The starting design was a 91-residue minibinder that sat with its second and third helices against a bacterial lumazine-binding protein.

Target sequence: MSANQNINTVQDYEDVLAAMEGYVQGLKTGNVEQLKKTFHQDAVMYGHLGDDLSQGSIDNLYTYVEKFGAAPNIKTNLTVLHKTPTTAIVRIEMEHDAADEDFTDYHSLIKINGEWKVVAKLFHLYTK

Starting binder: GLEGLFDEDDLEDPEEVEREVEAAMERGVKFEDALYDYLERKAPAFVRRQLERGRISGSPEEQEAARRAFLNRQMRYKFRLLRARRQERRQ

The two are predicted to dock like this:
């Protein structure tokens, strides 16, 4: 019998957080190649940048990082809101990104071949 | 390092930037792309000034580093400035 085990282990929670820490380090260093390891190639992102809607491909994140560079002073707080053995929702509070902006992100992850990948990023930009 | 490349006189004129960005936005270009495209057009002049001032060598690596530093710094400064002006006009 093939069993789909629905077990959330401590290690699995730690693996989700480690994937999101890879995202944070990619932002901190301005390292687009590291960001690409965290995100599925077909990932999408949505959020308002003032009056403009950022939408569609995760490539928008890579372009953003190329435009603004590294975020050496970024501060983050990561929270796993919920997970299953193959899916996860993580909230990230961020201060001082590369454009000196503050965000809340919601990241949807799926486990693919033993690795956690972000497939959707939803973000809120806080105005200053 | 590249942090020492900028004098305040190397900053683009905010009024010219705003006019050019607004013209591009009227054609449907998003704000941050309009700003980045404008700055990309100005980057060669910045690099040339750094070469003329002896602040960088002519090596391709130093020229590209200077170009990236210009784009990233101007993008951060002008993005905040122009976004604030747009918000004030809407209030």
């Amino acid at each position: 019998m093939s069993a789909n085990q629905n077990i959330n282990t401590v290690q699995d929670y730690e693996d989700v957080l480690a994937a999101m820490e890879g995202y944070v380090q990619g932002l901190k260093t301005g390292n687009v190649e590291q960001l690409k390891k965290t995100f599925h190639q077909d990932a999408v992102m949505y959020g308002h940048l003032g009056d403009d809607l950022s939408q569609g491909s995760i490539d928008n994140l890579y372009t953003y990082v190329e435009k603004f560079g590294a975020a050496p002073n970024i501060k983050t707080n990561l929270t796993v809101l919920h997970k299953t053995p193959t899916t996860a929702i993580v909230r990230i509070e961020m201060e001082h990104d590369a454009a000196d902006e503050d965000f809340t992100d919601y990241h949807s992850l799926i486990k693919i071949n033993g690795e956690w990948k972000v497939v959707a990023k939803l973000f809120h930009l806080y105005t200053k | 390092g590249l942090e020492g490349l900028f004098d305040e006189d190397d900053l683009e004129d905010p009024e010219e930037v705003e006019r050019e960005v607004e013209a591009a936005m009227e054609r449907g270009v998003k704000f941050e792309d309009a700003l980045y495209d404008y700055l990309e057009r100005k980057a060669p002049a910045f690099v040339r000034r750094q070469l003329e001032r002896g602040r960088i060598s002519g090596s391709p690596e130093e020229q590209e580093a200077a170009r990236r530093a210009f784009l990233n710094r101007q993008m951060r400064y002008k993005f905040r400035l122009l976004r604030a002006r747009r918000q004030e006009r809407r209030q």

Every structure and outcome here came from computational prediction, and none was measured in an experiment.

The binder gathered around the end of a target helix. Its Arg68, Asn72 and Arg76 hydrogen-bonded to the backbone along target Glu66, Lys67 and Phe68, while its Tyr36, Met75 and Phe79 packed against the last two of these. Binder Asp33 formed a salt bridge with target Lys67, binder Arg83 with target Glu101, and binder Arg86 and Arg90 with target Asp51. Each mutant was built from, and compared with, the best binder so far, called the working design.

The binder with p.Glu32Lys and p.Tyr36Phe was a weaker predicted hit than the starting design. On helix 2, Glu32 had sat near the like charge of target Asp52, and Tyr36 against target Lys67. Reversing the charge might have relieved repulsion, but with the tyrosine hydroxyl also gone, the mutant could not be placed reliably, and neither mutation could be singled out.

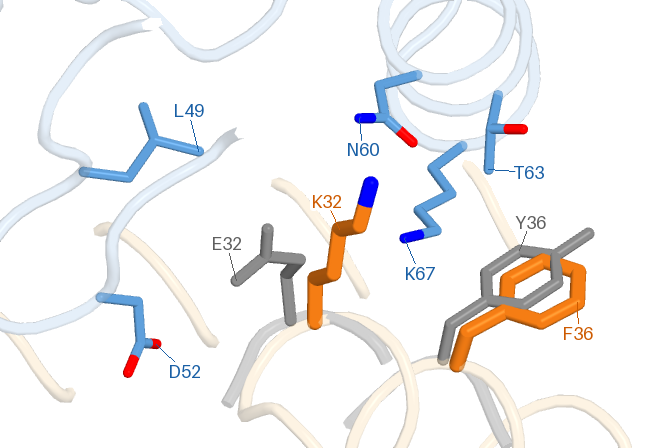
Mutations p.Glu32Lys and p.Tyr36Phe overlaid on the earlier pose near target Asp52 and Lys67, with old side chains gray, new ones orange and target residues blue. Here and below, any dashes link polar atoms that lie close in one sampled model; the text counts only contacts that most of the models share.

With p.Leu71Tyr and p.Arg83Ser, both on helix 3, predicted binding went down. Leu71 had only grazed target Lys67, whereas Arg83 had paired with target Glu101. No dependable pose emerged, leaving both the added bulk and the missing charge as possible causes.

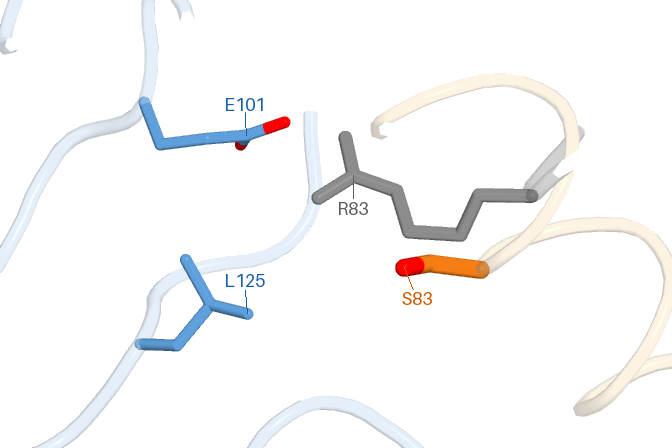
Mutation p.Arg83Ser beside target Glu101 and Leu125.

Together, p.Met75Gln and p.Arg86Glu were expected to weaken binding. The first made a side chain resting on target Lys67 and Phe68 more polar, and the second turned a partner of target Asp51 into a like charge. Either could explain why the binder's placement became uncertain.

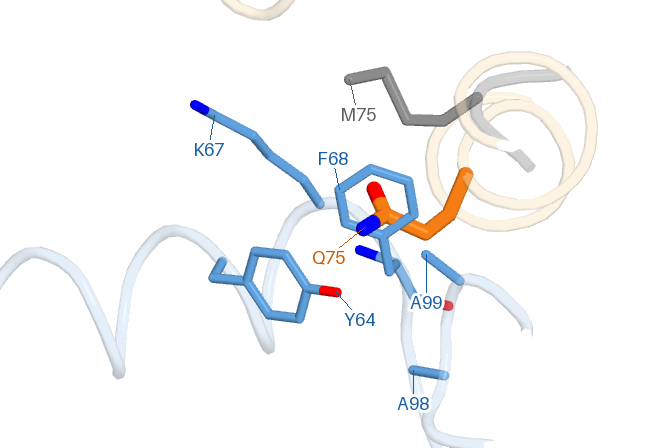
Mutation p.Met75Gln overlaid on the earlier pose near target Lys67 and Phe68.

The p.Arg83Gln mutant was modelled as a hit comparable to the working design. Glutamine gave up the salt bridge to target Glu101 and found no lasting contact, suggesting that this ion pair contributed little in the starting design.

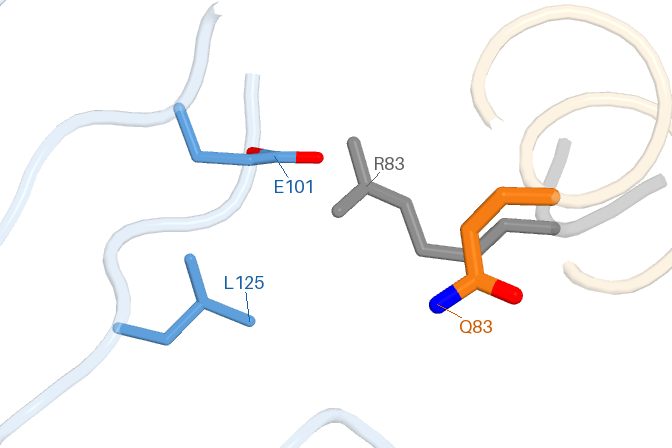
Mutation p.Arg83Gln with target Glu101 and Leu125.

Computed binding fell with p.Asn72Arg. Asn72 had hydrogen-bonded to the backbone of target Glu66 and Lys67 while lying against target Phe68. The mutant had no convincing pose, perhaps because a long arginine could not reproduce the close geometry of a short amide.

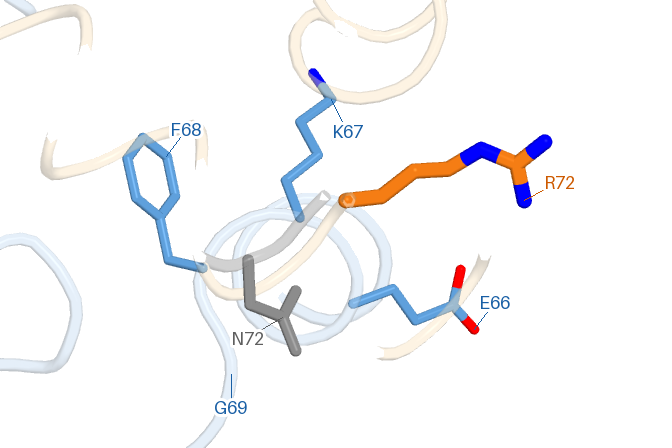
Mutation p.Asn72Arg overlaid on the earlier pose along target Glu66 to Gly69.

On its own, p.Phe79Trp was predicted to weaken binding. Phe79, on helix 3, had rested on target Phe68, and the larger indole left the binding mode unresolved. This version of the interface apparently accommodated it poorly.

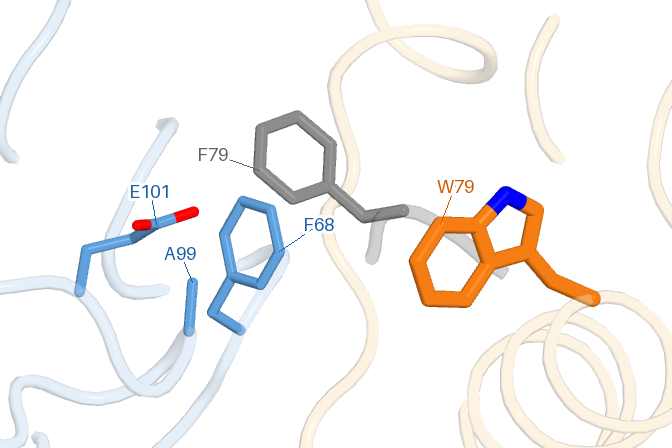
Mutation p.Phe79Trp overlaid on the earlier pose near target Phe68 and Glu101.

The binder with p.Glu32Met was a far stronger predicted hit than the working design. A carboxylate near target Asp52 gave way to a flexible, nonpolar side chain that packed against target Lys67 and Phe68, and binder Arg83 gained contact with target Leu125. The benefit probably combined relief of repulsion with new hydrophobic packing, for which lysine's carbon chain can serve alongside an aromatic ring. This mutant became the working design.

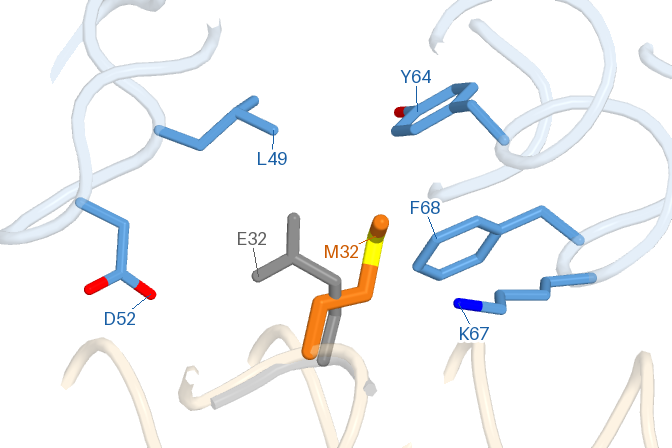
Mutation p.Glu32Met among target Asp52, Tyr64, Lys67 and Phe68.

With p.Gly1Ser and p.Gln74Asn, modelled binding stayed put. Neither the binder's first residue nor this helix 3 position engaged the target consistently, before or after, and the pair was not kept.

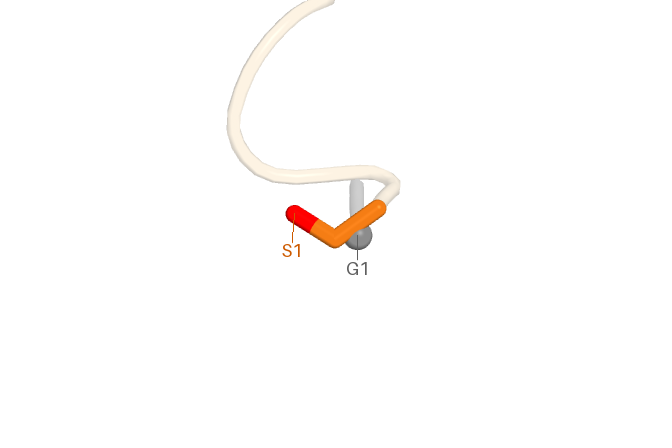
Mutation p.Gly1Ser, with no target residue near enough to draw.

The pair p.Phe46Tyr and p.Asn72Arg was expected to weaken binding. Position 46, on helix 2, had no stable target contact in either form. Arg72 still lay against target Phe68 and Gly69 but lacked asparagine's hydrogen bonds to the backbone of target Glu66 and Lys67. That loss was the likelier cause, in keeping with the earlier single mutation.

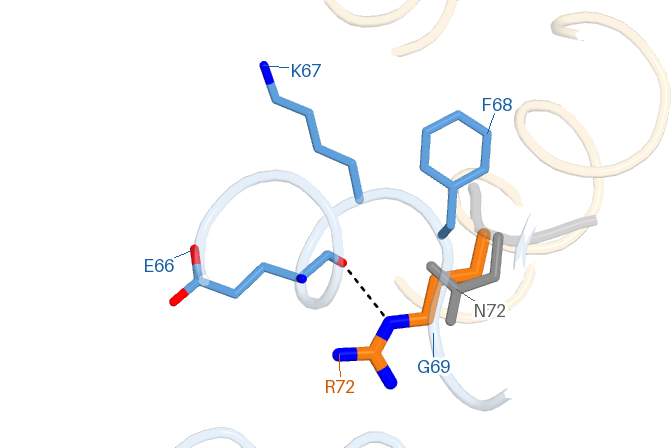
Mutation p.Asn72Arg beside target Glu66, Lys67, Phe68 and Gly69.

The binder carrying p.Ala69Glu was computed to be a hit on a par with the working design. Although next to binder Arg68 on helix 3, neither alanine nor glutamate held a target contact, and the mutation was left behind.

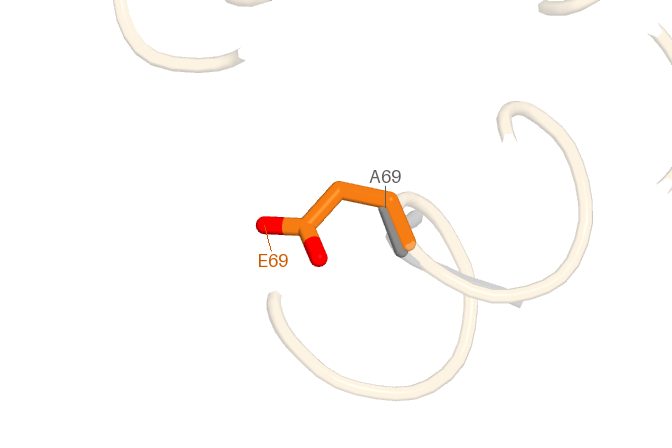
Mutation p.Ala69Glu, with no target residue in drawing range.

Predicted binding dropped sharply with p.Met32Ala and p.Asn72Arg. Alanine was presumably too short to replace methionine against target Lys67 and Phe68, while arginine again displaced the amide that had bonded to the target backbone. No reliable pose remained, and the cost could not be divided between them.

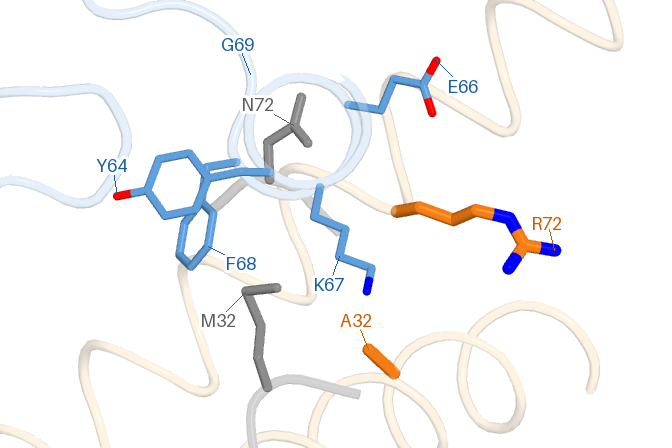
Mutations p.Met32Ala and p.Asn72Arg overlaid on the earlier pose near target Glu66, Lys67 and Phe68.

Combining p.Lys30Ser and p.Phe79Trp was expected to improve binding. In a binder loop, Lys30 had brushed target Asp52 and Leu53, and serine brushed only the former. Where Phe79 had touched just target Phe68, Trp79 also reached target Leu49 and Glu101, hydrogen-bonding to the latter, as an indole NH can and a phenyl ring cannot. Since tryptophan had fared worse earlier, its value may have depended on Met32 or Ser30, though serine could also have helped independently. Both mutations were carried forward.

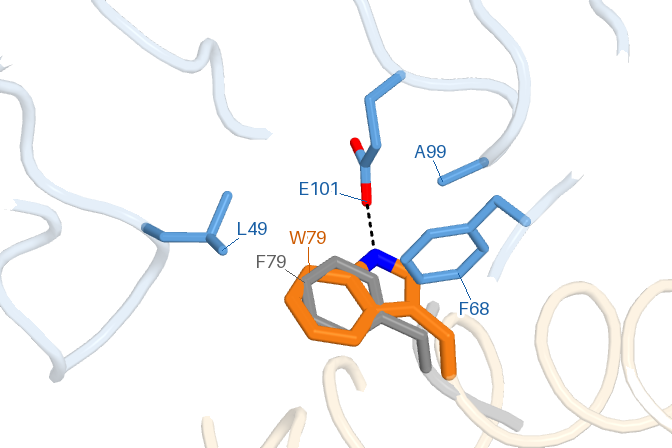
Mutation p.Phe79Trp among target Leu49, Phe68 and Glu101.

The mutant with p.Arg68Ala and p.Trp79Phe was a far weaker predicted hit than the working design. Alanine lost the hydrogen bond to the backbone of target Glu66, and phenylalanine retained only target Phe68. Binder Met32 also lost touch with target Tyr64, and binder Asn72 with target Gly69. These contacts may have supported one another, but neither mutation's share was isolated.

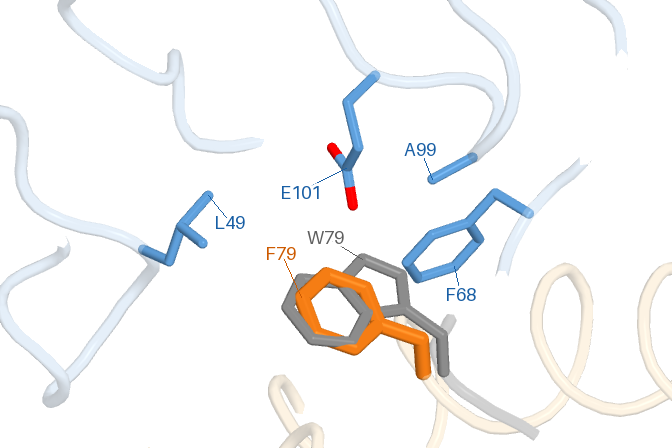
Mutation p.Trp79Phe with target Leu49, Phe68 and Glu101.

With p.Met32Tyr and p.Tyr36Glu, computed binding went down steeply. Met32 had nestled among target Leu49, Tyr64, Lys67 and Phe68, with binder Tyr36 against the same lysine. The mutant could not be positioned with confidence. A rigid ring may have fitted poorly at 32, or glutamate may have failed to replace aromatic packing at 36.

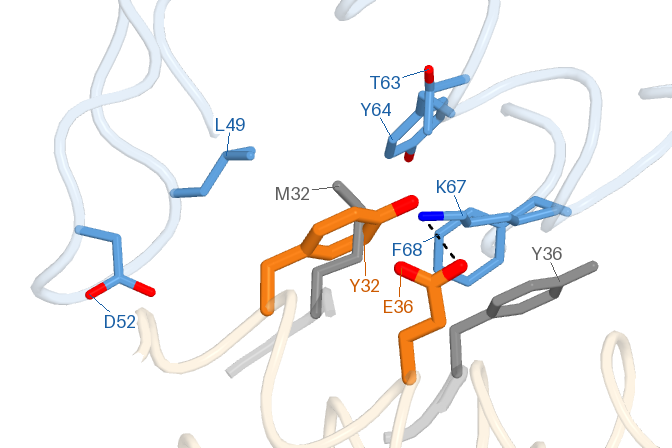
Mutations p.Met32Tyr and p.Tyr36Glu near target Leu49, Tyr64, Lys67 and Phe68.

Mutations p.Arg48Glu and p.Lys78His were predicted to improve binding. Neither site, on helices 2 and 3 respectively, made a persistent target contact before or after, and binder Trp79 actually lost its packing against target Leu49. The pair reduced the binder's positive charge, but the contacts did not explain the gain. Both entered the working design.

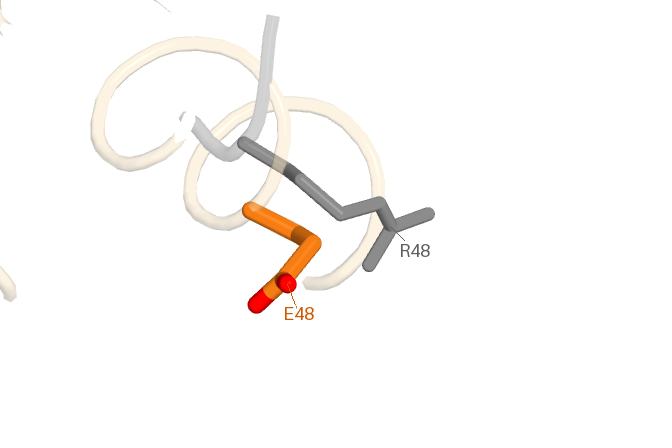
Mutation p.Arg48Glu, with no target residue close enough to show.

The binder with p.Tyr36Glu and p.Arg76Ile was modelled as a much weaker hit. Tyr36 had leaned on target Lys67, and Arg76 had hydrogen-bonded to the backbone of target Phe68, which an isoleucine side chain cannot do. No trustworthy pose was found, and either change could have been responsible.

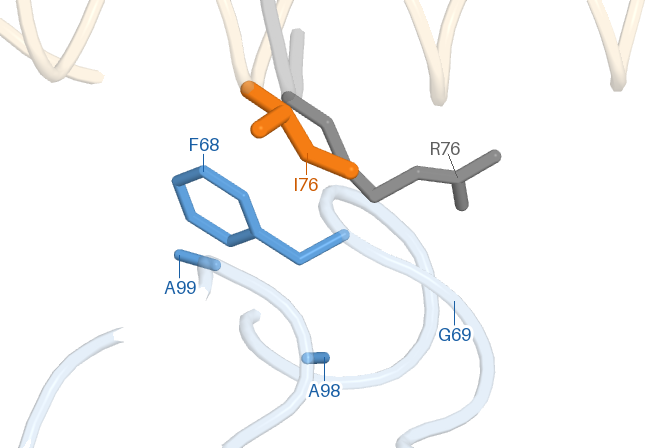
Mutation p.Arg76Ile near target Phe68 and Gly69.

Predicted binding fell a long way with p.Trp79Arg. The indole had packed against target Phe68 and Glu101 and hydrogen-bonded to the latter. Arginine could in principle pair with that glutamate, yet the mutant had no settled pose, suggesting that charge could not substitute for an aromatic surface.

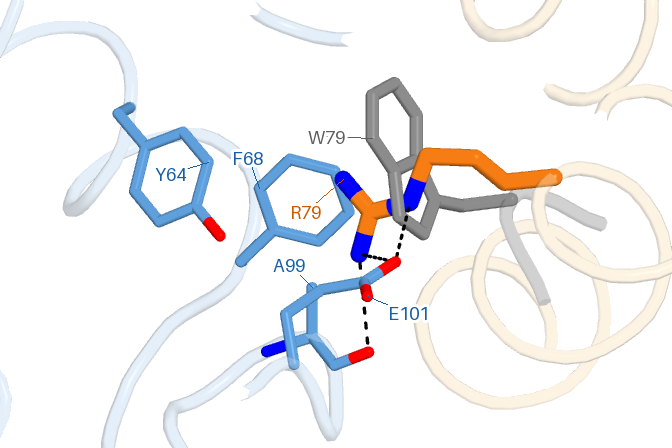
Mutation p.Trp79Arg beside target Tyr64, Phe68 and Glu101.

The best design overall carried p.Lys30Ser, p.Glu32Met, p.Arg48Glu, p.Lys78His and p.Phe79Trp. Its interface was modelled with confidence, and it was predicted to bind far better than the start.

Final binder: GLEGLFDEDDLEDPEEVEREVEAAMERGVSFMDALYDYLERKAPAFVERQLERGRISGSPEEQEAARRAFLNRQMRYHWRLLRARRQERRQ

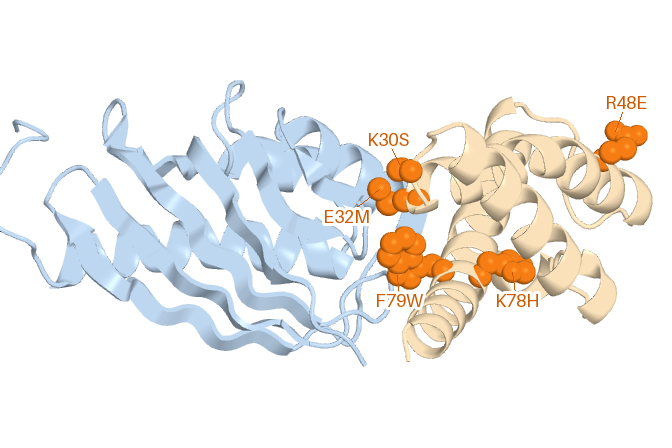
The whole final complex, with the target pale blue, the binder pale orange and side chains that differ from the start as orange spheres.

Against this target, the predictions favored a binder that surrounded target Lys67 and Phe68 with nonpolar surface and hydrogen-bonded to the nearby backbone. The clearest preference was for a flexible, hydrophobic methionine at binder position 32. Position 79 suited an aromatic ring, with tryptophan favored only in the company of Met32 and Ser30, and position 72 suited asparagine's short amide. Binder Tyr36, Arg68, Met75 and Arg76 appeared worth keeping, although each was changed only alongside another residue. Salt bridges to target Asp51, Lys67, Asp100 and Glu101 completed the interface, though the last had been dispensable at the start. The predictions disfavored an acid at binder position 32 and arginine at 72 or 79. Less directly, paired mutations argued against lysine, alanine or tyrosine at 32, and against trading the ring at 36 for a negative charge.